Designing a nanobody against a DUF2188 domain-containing protein

Target sequence: MADDYWATKHPNGWQVKGAGNERATSVHRTQADAWSEAKSRARASGGEAYLTKENGQIRERNTYGRDPRSTKG

Starting nanobody, numbered sequentially like the target: QVQLVESGGGLVRTGGSLRLSCAASGSTLSDYDVKWYRQAPGLQREWIATIDTGGGAYYASSVEGRFTGSRENEETVYLYLNNLEPEDTAVYYCEVFTSGGIVSYWGQGTQVTVSS

Predicted structure:
């Protein structure tokens, strides 16, 4: 089952969170590190990774498994 | 919080391999996600790997395919560094996290130096 991962703002930095989960899978000090881990986790599960701005709007999206023309990460 | 000790660094030639270790003082690591970071001279510290409690491992794209994280026992988490390049020269650190927001602090790190 593919899982999607979100990198979003956290009070202590940036969090990585599986879709539908209440708790962060991981917290990083920087957006770049949270985005990097979110992409790695999504790539491993064949899902999507989302990076948000601080206001919650999506800044970036990477798809790893469900697109037949898939983008390699 | 959890006090960590990194070890296993050293000087190797390009193409060489090392095994880094992350161990907790007075505790096991079986209940913690373990993260690896590195800091090269003049650069910011960067995340390179996470090894989950269940043994799942995830890597930054710069090291995927060359580095492998492993939980071989309850006391120590390893990071195997293969096909090392000069650009992998850095101080390597481990850190632990829980979903409850408890984190460790950086230890002293272990120096990896890759010569051409």
């Amino acid at each position: 089952m593919a899982d999607d991962y979100w990198a979003t703002k956290h009070p202590n930095g940036w969090q990585v969170k599986g879709a539908g989960n209440e708790r962060a899978t991981s917290v990083h000090r920087t957006q770049a590190d949270a985005w990097s881990e979110a992409k790695s986790r999504a790539r491993a599960s064949g899902g999507e990774a989302y990076l948000t701005k601080e206001n919650g709007q999506i800044r970036e999206r990477n798809t790893y498994g469900r697109d037949p023309r898939s983008t390699k990460g | 919080q959890v006090q960590l000790v990194e070890s296993g660094g050293g000087l190797v030639r390009t193409g060489g391999s090392l095994r880094l270790s992350c161990a907790a003082s007075g505790s096991t690591l079986s209940d913690y996600d373990v993260k690896w970071y590195r800091q090269a001279p003049g650069l910011q510290r960067e995340w390179i790997a996470t090894i989950d409690t269940g043994g799942g491992a995830y890597y930054a794209s710069s090291v995927e395919g060359r580095f492998t994280g492993s939980r071989e026992n309850e006391e120590t988490v390893y990071l195997y560094l293969n096909n090392l390049e000069p650009e992998d020269t850095a101080v390597y650190y481990c850190e632990v996290f829980t979903s409850g927001g408890i984190v460790s602090y950086w230890g002293q790190g272990t120096q990896v130096t890759v010569s051409s």

All structures and binding effects here are predicted rather than measured, and could be mistaken.

1. Would making the replacements Phe97Gln and Gly100Asp together in CDR3 give a better binder than the starting design? Yes, a better one is predicted. Phe97 only packs against the target's Val27, whereas glutamine keeps that packing and adds a hydrogen bond to the valine's backbone. Gly100 has no lasting contact, but Asp100 forms a backbone hydrogen bond with the target's His10. The binder's Lys35 also gains a bond to the Val27 backbone and loses its salt bridge to the target's Glu37. Polar groups may suit this strand's backbone, though neither replacement can take the credit alone. The pair becomes the incumbent.

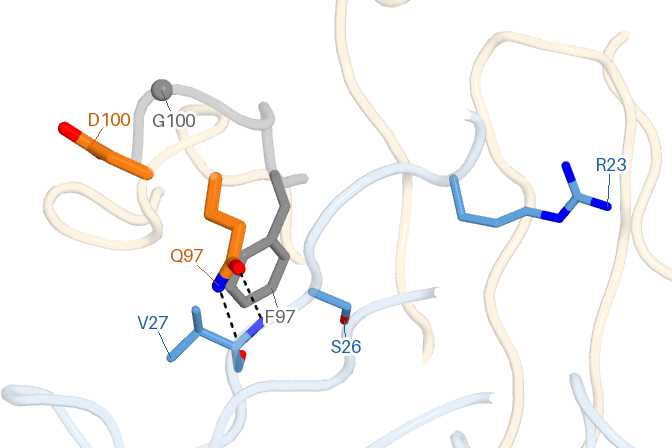
Phe97Gln and Gly100Asp with the target's Arg23, Ser26 and Val27, showing old side chains in gray, new ones in orange and target residues in blue. Each close-up shows one of several predicted models, with close polar atoms joined by dashes; the description keeps to bonds found in a majority of the models.

2. If we swap in Ser99Val, also in CDR3, does the binder hold the target any differently? Yes, it is predicted to lose some hold. Serine only grazes the target's Thr25, while valine rests against Arg23 in a target loop. Meanwhile the binder's Lys35 loses its hydrogen bond to the target's Ser26, which may cost more than the new packing returns. Ser99 stays.

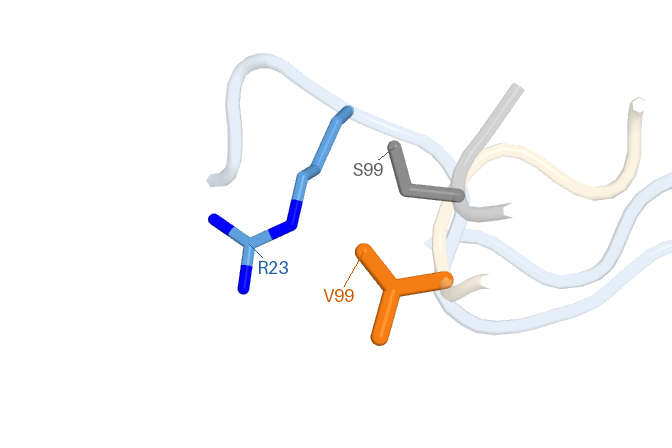
Ser99Val beside the target's Arg23.

3. True or false: Lys35Pro, in CDR1, is expected to bind less tightly than the incumbent? True, and by a wide margin. Lysine hydrogen-bonds to the target's Ser26 and the backbone of Val27, and lies against His28. With proline, no reliable bound arrangement emerges. Proline can donate no hydrogen bond and constrains the binder's own backbone, and either could matter here. Lys35 stays.

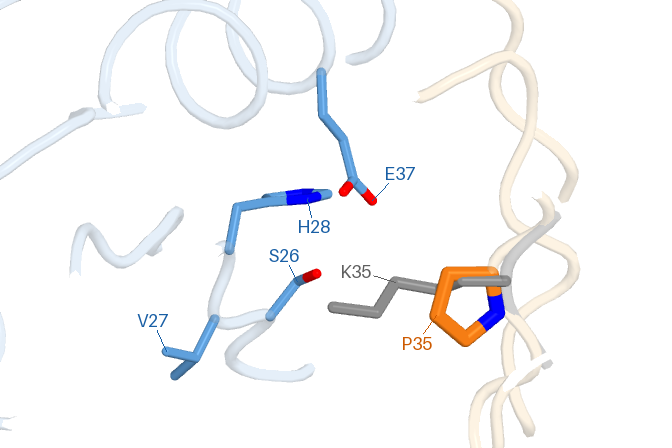
Lys35Pro overlaid on the incumbent's pose, with the target's Ser26, Val27, His28 and Glu37.

4. Relative to the incumbent, would Gln97Tyr be expected to raise or lower binding? Lower it, most likely. Glutamine both packs on the target's Val27 and bonds to its backbone, but tyrosine hardly reaches that residue. Tyrosine has a hydrogen-bonding group too, yet its rigid ring probably cannot place that group where the flexible amide goes. Gln97 is kept.

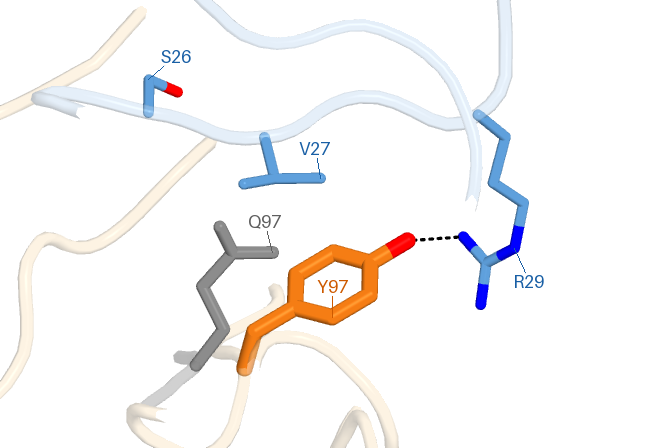
Gln97Tyr with the target's Ser26, Val27 and Arg29.

5. How would Thr50Asn, in CDR2, change the binder's engagement with the target? It weakens the predicted engagement. Threonine and asparagine both hydrogen-bond to Glu37 on the target's helix, so the local contact looks alike. The losses lie elsewhere: the binder's Lys35 stops packing on the target's His28, and Gln97 stops packing on Val27. Preserving one bond seems insufficient when the fit along the strand loosens. The incumbent stands.

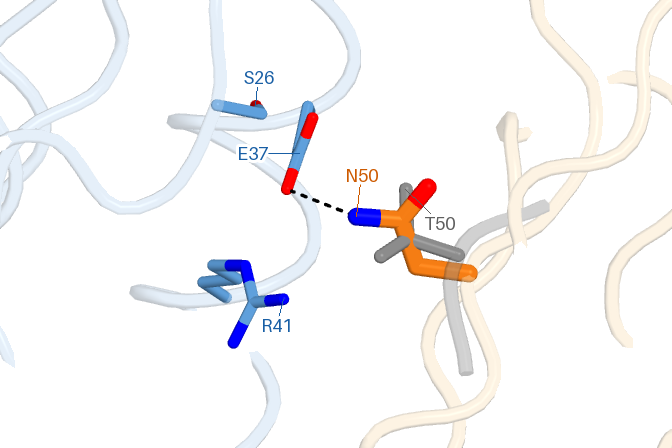
Thr50Asn with the target's Ser26, Glu37 and Arg41.

6. Would ordering Ser99His give us a better binder than the incumbent? No, the prediction is an equivalent one. Histidine trades serine's faint touch on the target's Thr25 for packing against Arg23. Valine reaches the same arginine, so that contact appears to earn little. Unlike valine, histidine leaves the bond from the binder's Lys35 to Ser26 intact, which may be why it does no harm. Ser99 remains.

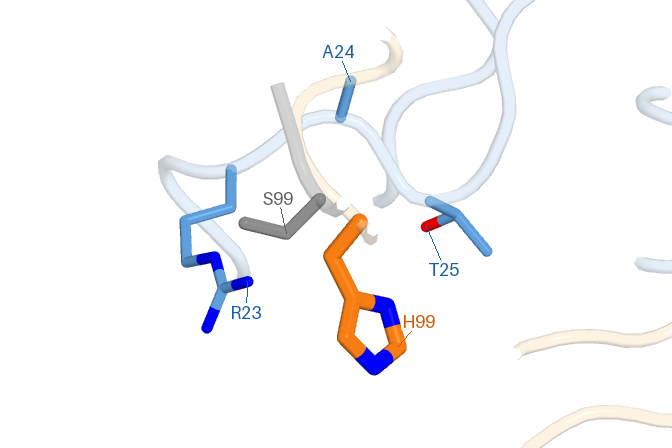
Ser99His with the target's Arg23, Ala24 and Thr25.

7. If we swap in Lys35Asn, does the binder's grip change? Yes, it is predicted to lose much of its hold, and the complex cannot be placed with confidence. Asparagine can donate hydrogen bonds, but it is shorter than lysine and uncharged. Reaching the target's Ser26 and Val27 backbone probably takes lysine's length, its charge or both. Lysine is retained.

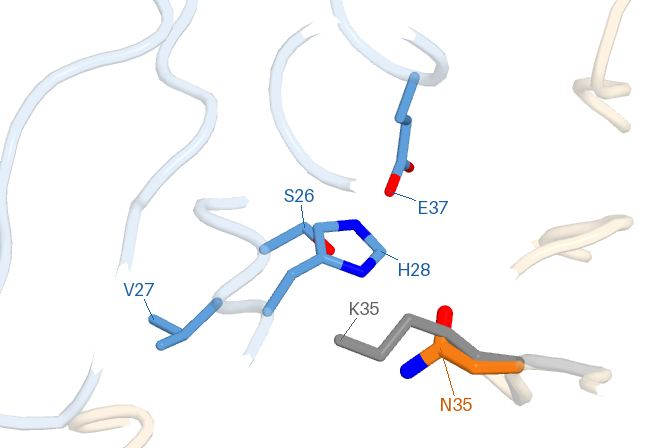
Lys35Asn overlaid on the incumbent's pose, with the target's Ser26, Val27, His28 and Glu37.

8. True or false: Tyr58Asn, in CDR2, is predicted to bind less tightly than the incumbent? True, far less tightly. The tyrosine lies across Ser40, Arg41 and Ala44 on the target's helix, and the asparagine design has no dependable binding position. A small amide presumably cannot cover the surface that a broad ring does. Tyr58 stays.

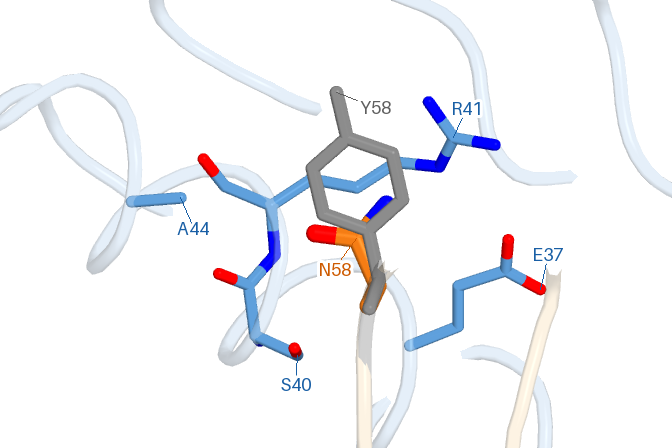
Tyr58Asn overlaid on the incumbent's pose, with the target's Glu37, Ser40, Arg41 and Ala44.

9. Would Tyr58Asp be expected to raise or lower binding relative to the incumbent? Lower it, most likely by a lot. An acid could in principle pair with the target's Arg41, but again no trustworthy complex forms. Together with the asparagine result, this suggests that the helix needs packing here and that a complementary charge is no substitute. The incumbent is unchanged.

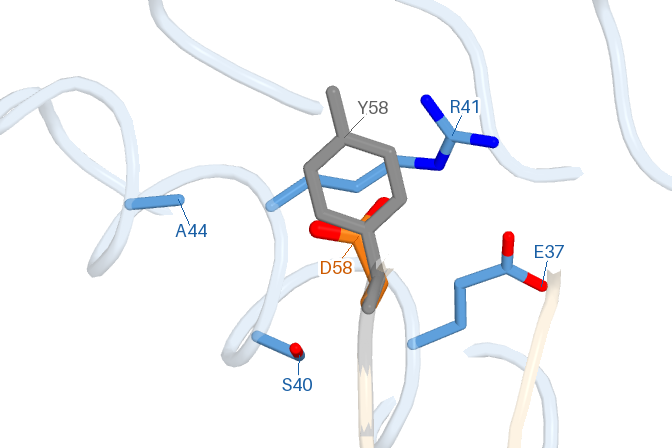
Tyr58Asp overlaid on the incumbent's pose, with the target's Glu37, Ser40, Arg41 and Ala44.

10. How would Thr50His change engagement with the target? It strengthens the predicted engagement. Threonine bonds only to the target's Glu37, whereas histidine keeps that bond, packs against Glu37 and also bonds to Arg41. Its ring can both donate and accept hydrogen bonds, and it seems to span these oppositely charged helix residues as neither threonine nor asparagine does. Although the binder's Tyr58 stops packing on the target's Ser40, this design becomes the incumbent.

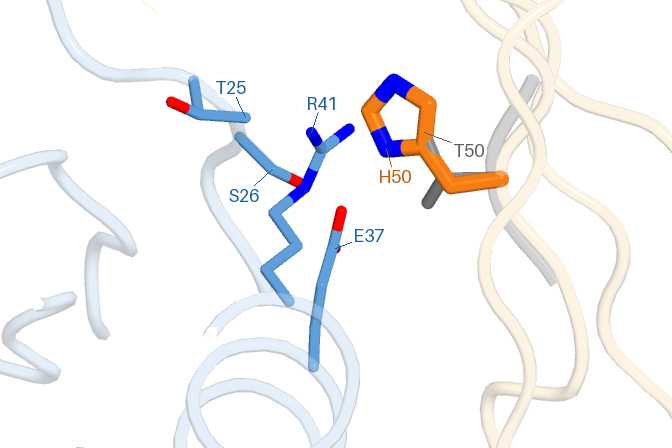
Thr50His with the target's Thr25, Ser26, Glu37 and Arg41.

11. Would ordering Gln97Arg improve on the incumbent? No, it is predicted to give a far worse binder, with no well-defined way of docking. Glutamine's packing and backbone bond at the target's Val27 have no clear successor. Arginine may be too long, or its charge may be unwelcome near the target's Arg29. As with tyrosine, a larger side chain seems a poor match. Gln97 stays.

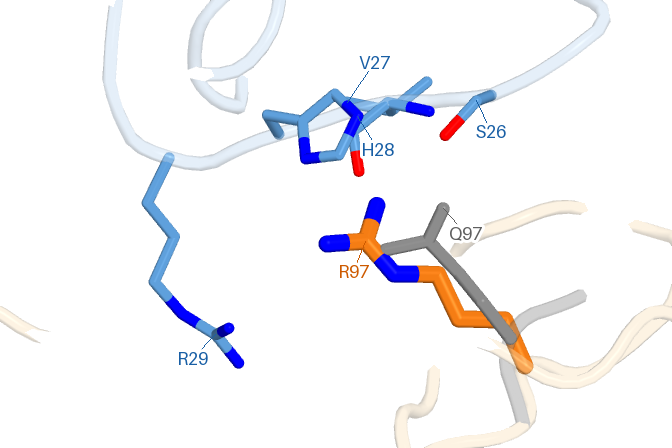
Gln97Arg overlaid on the incumbent's pose, with the target's Ser26, Val27, His28 and Arg29.

12. If we swap in His50Thr together with Ile102Gly in CDR3, does the binder hold on differently? Yes, its predicted hold falls sharply, and its position becomes uncertain. The first replacement removes the histidine that links the target's Glu37 and Arg41, while the second removes an isoleucine that only brushes the target's Asn12. Design 1 also has Thr50 and still docks, so Ile102Gly probably adds damage of its own. That faint contact does not explain it, though glycine might loosen the loop. Neither replacement is kept.

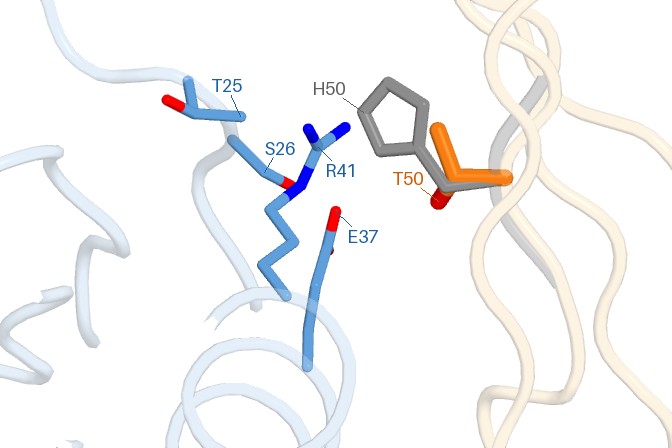
His50Thr overlaid on the incumbent's pose, with the target's Thr25, Ser26, Glu37 and Arg41.

13. True or false: Lys35Phe is expected to bind less tightly than the incumbent? True, much less. Lysine's bonds to the target's Ser26 and Val27 vanish, and phenylalanine finds no stable partner. The binder shifts, so its Tyr37 no longer packs on the target's His28, Asp52 loses its salt bridge to Arg41, and Tyr59 loses its backbone bond to Arg43. Along with proline and asparagine, this suggests that a long hydrogen-bond donor here steadies the whole interface. Lys35 remains.

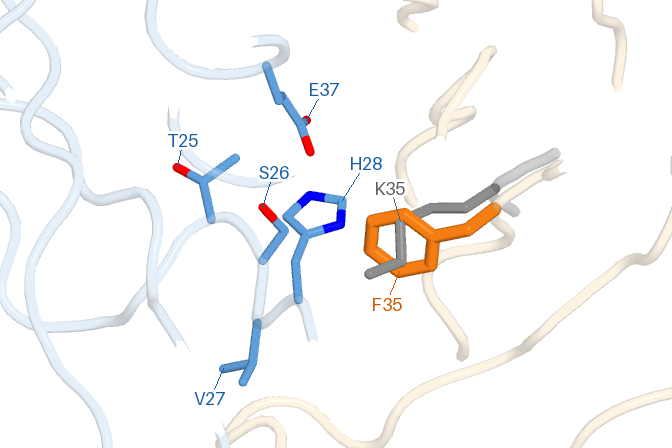
Lys35Phe with the target's Thr25, Ser26, Val27, His28 and Glu37.

14. Would Asp52Tyr, in CDR2, be expected to raise or lower binding against the incumbent? Lower it, most likely by a large amount. Aspartate forms a salt bridge with the target's Arg41. Tyrosine hydrogen-bonds to that arginine and packs on both it and Thr25, yet the added contact does not compensate. The negative charge appears to be what counts. Asp52 is kept.

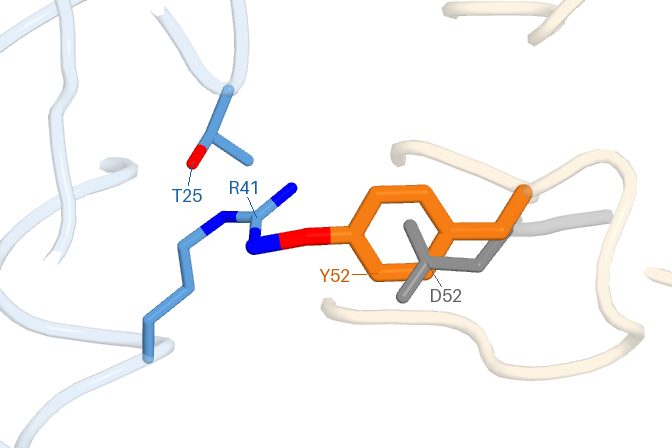
Asp52Tyr with the target's Thr25 and Arg41.

15. How would Tyr58Lys combined with Tyr59Phe, both in CDR2, change engagement? The pair greatly weakens predicted engagement and leaves no convincing complex. In the incumbent, Tyr58 packs on the target's Arg41 and Ala44, while Tyr59 makes backbone hydrogen bonds with Ser40 and Arg43. Lysine removes the ring and brings positive charge toward Arg41, which fits the earlier losses at position 58. Still, phenylalanine is not tried alone, so its share is unknown. Both tyrosines stay.

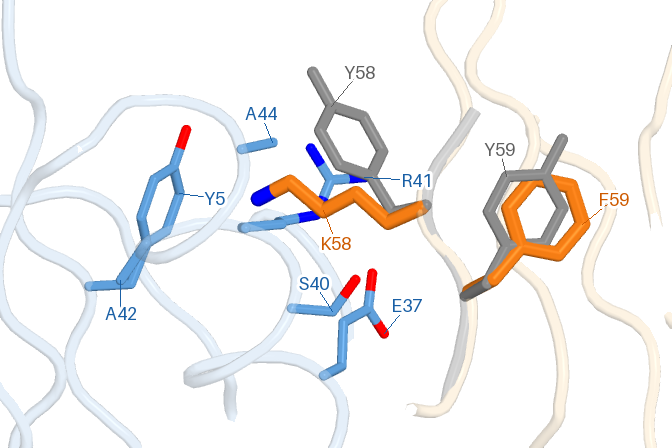
Tyr58Lys and Tyr59Phe overlaid on the incumbent's pose, with the target's Glu37, Ser40, Arg41 and Ala44.

16. Would ordering Asp33Asn in CDR1 along with Asp52Leu give us a better binder? No, a far worse one is predicted. The binder's Asp33 skims the target's Thr25, and asparagine skims both Ala24 and Thr25. Leucine reduces the salt bridge with the target's Arg41 to a glancing touch. That loss is a plausible cause, echoing Asp52Tyr, but the two replacements cannot be separated. The incumbent stands.

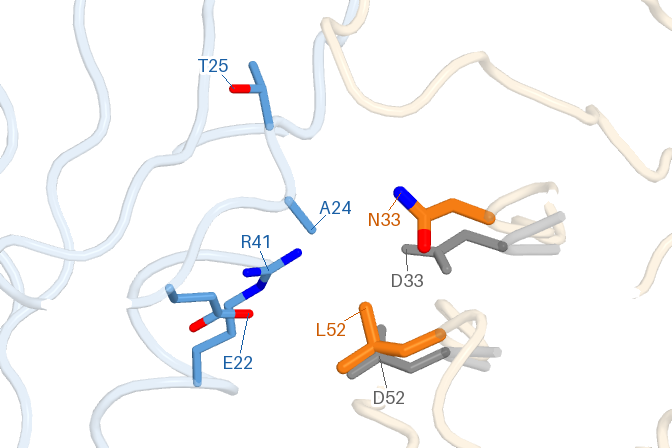
Asp33Asn and Asp52Leu with the target's Glu22, Ala24, Thr25 and Arg41.

The best overall is design 10, which carries Thr50His, Phe97Gln and Gly100Asp. It is predicted to bind far better than the starting nanobody, with a confidently modelled interface.

Final sequence: QVQLVESGGGLVRTGGSLRLSCAASGSTLSDYDVKWYRQAPGLQREWIAHIDTGGGAYYASSVEGRFTGSRENEETVYLYLNNLEPEDTAVYYCEVQTSDGIVSYWGQGTQVTVSS

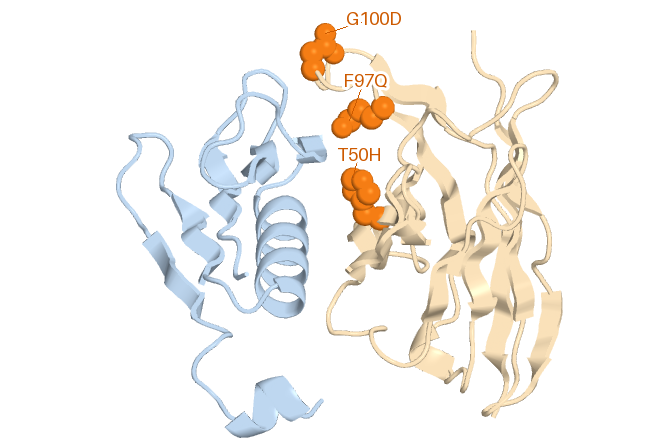
The whole final complex, with the target in pale blue, the binder in pale orange and side chains that differ from the start as orange spheres.

The predictions favor a binder that holds the target's strand and helix together. Along the strand, they favor flexible hydrogen-bond donors of suitable reach: Lys35 for the target's Ser26 and Val27 backbone, and Gln97 for Val27. On the helix, they favor His50 linking Glu37 and Arg41, an acid at position 52 paired with Arg41, and the broad ring of Tyr58 over Arg41 and Ala44.

Other modelled contacts surround these, though no design tests them singly. The binder's Tyr37 and Trp47 meet the target's His28, and Trp47 also covers the helix from Asp33 to Ser40. The binder's Tyr59 and Glu64 engage the target's Arg43, and Gly101 makes a backbone bond with Asn12. The binder's Glu95 and Trp106 meet the target's Arg29, although the binder's Arg45 puts a like charge nearby.

The predictions disfavor short or nonpolar side chains at binder position 35, bulky ones at 97, asparagine at 50, loss of the charge at 52 or the ring at 58, and probably glycine at 102. They show no gain from reaching the target's Arg23 from position 99, and they warn against adding packing at the expense of an existing hydrogen bond or salt bridge.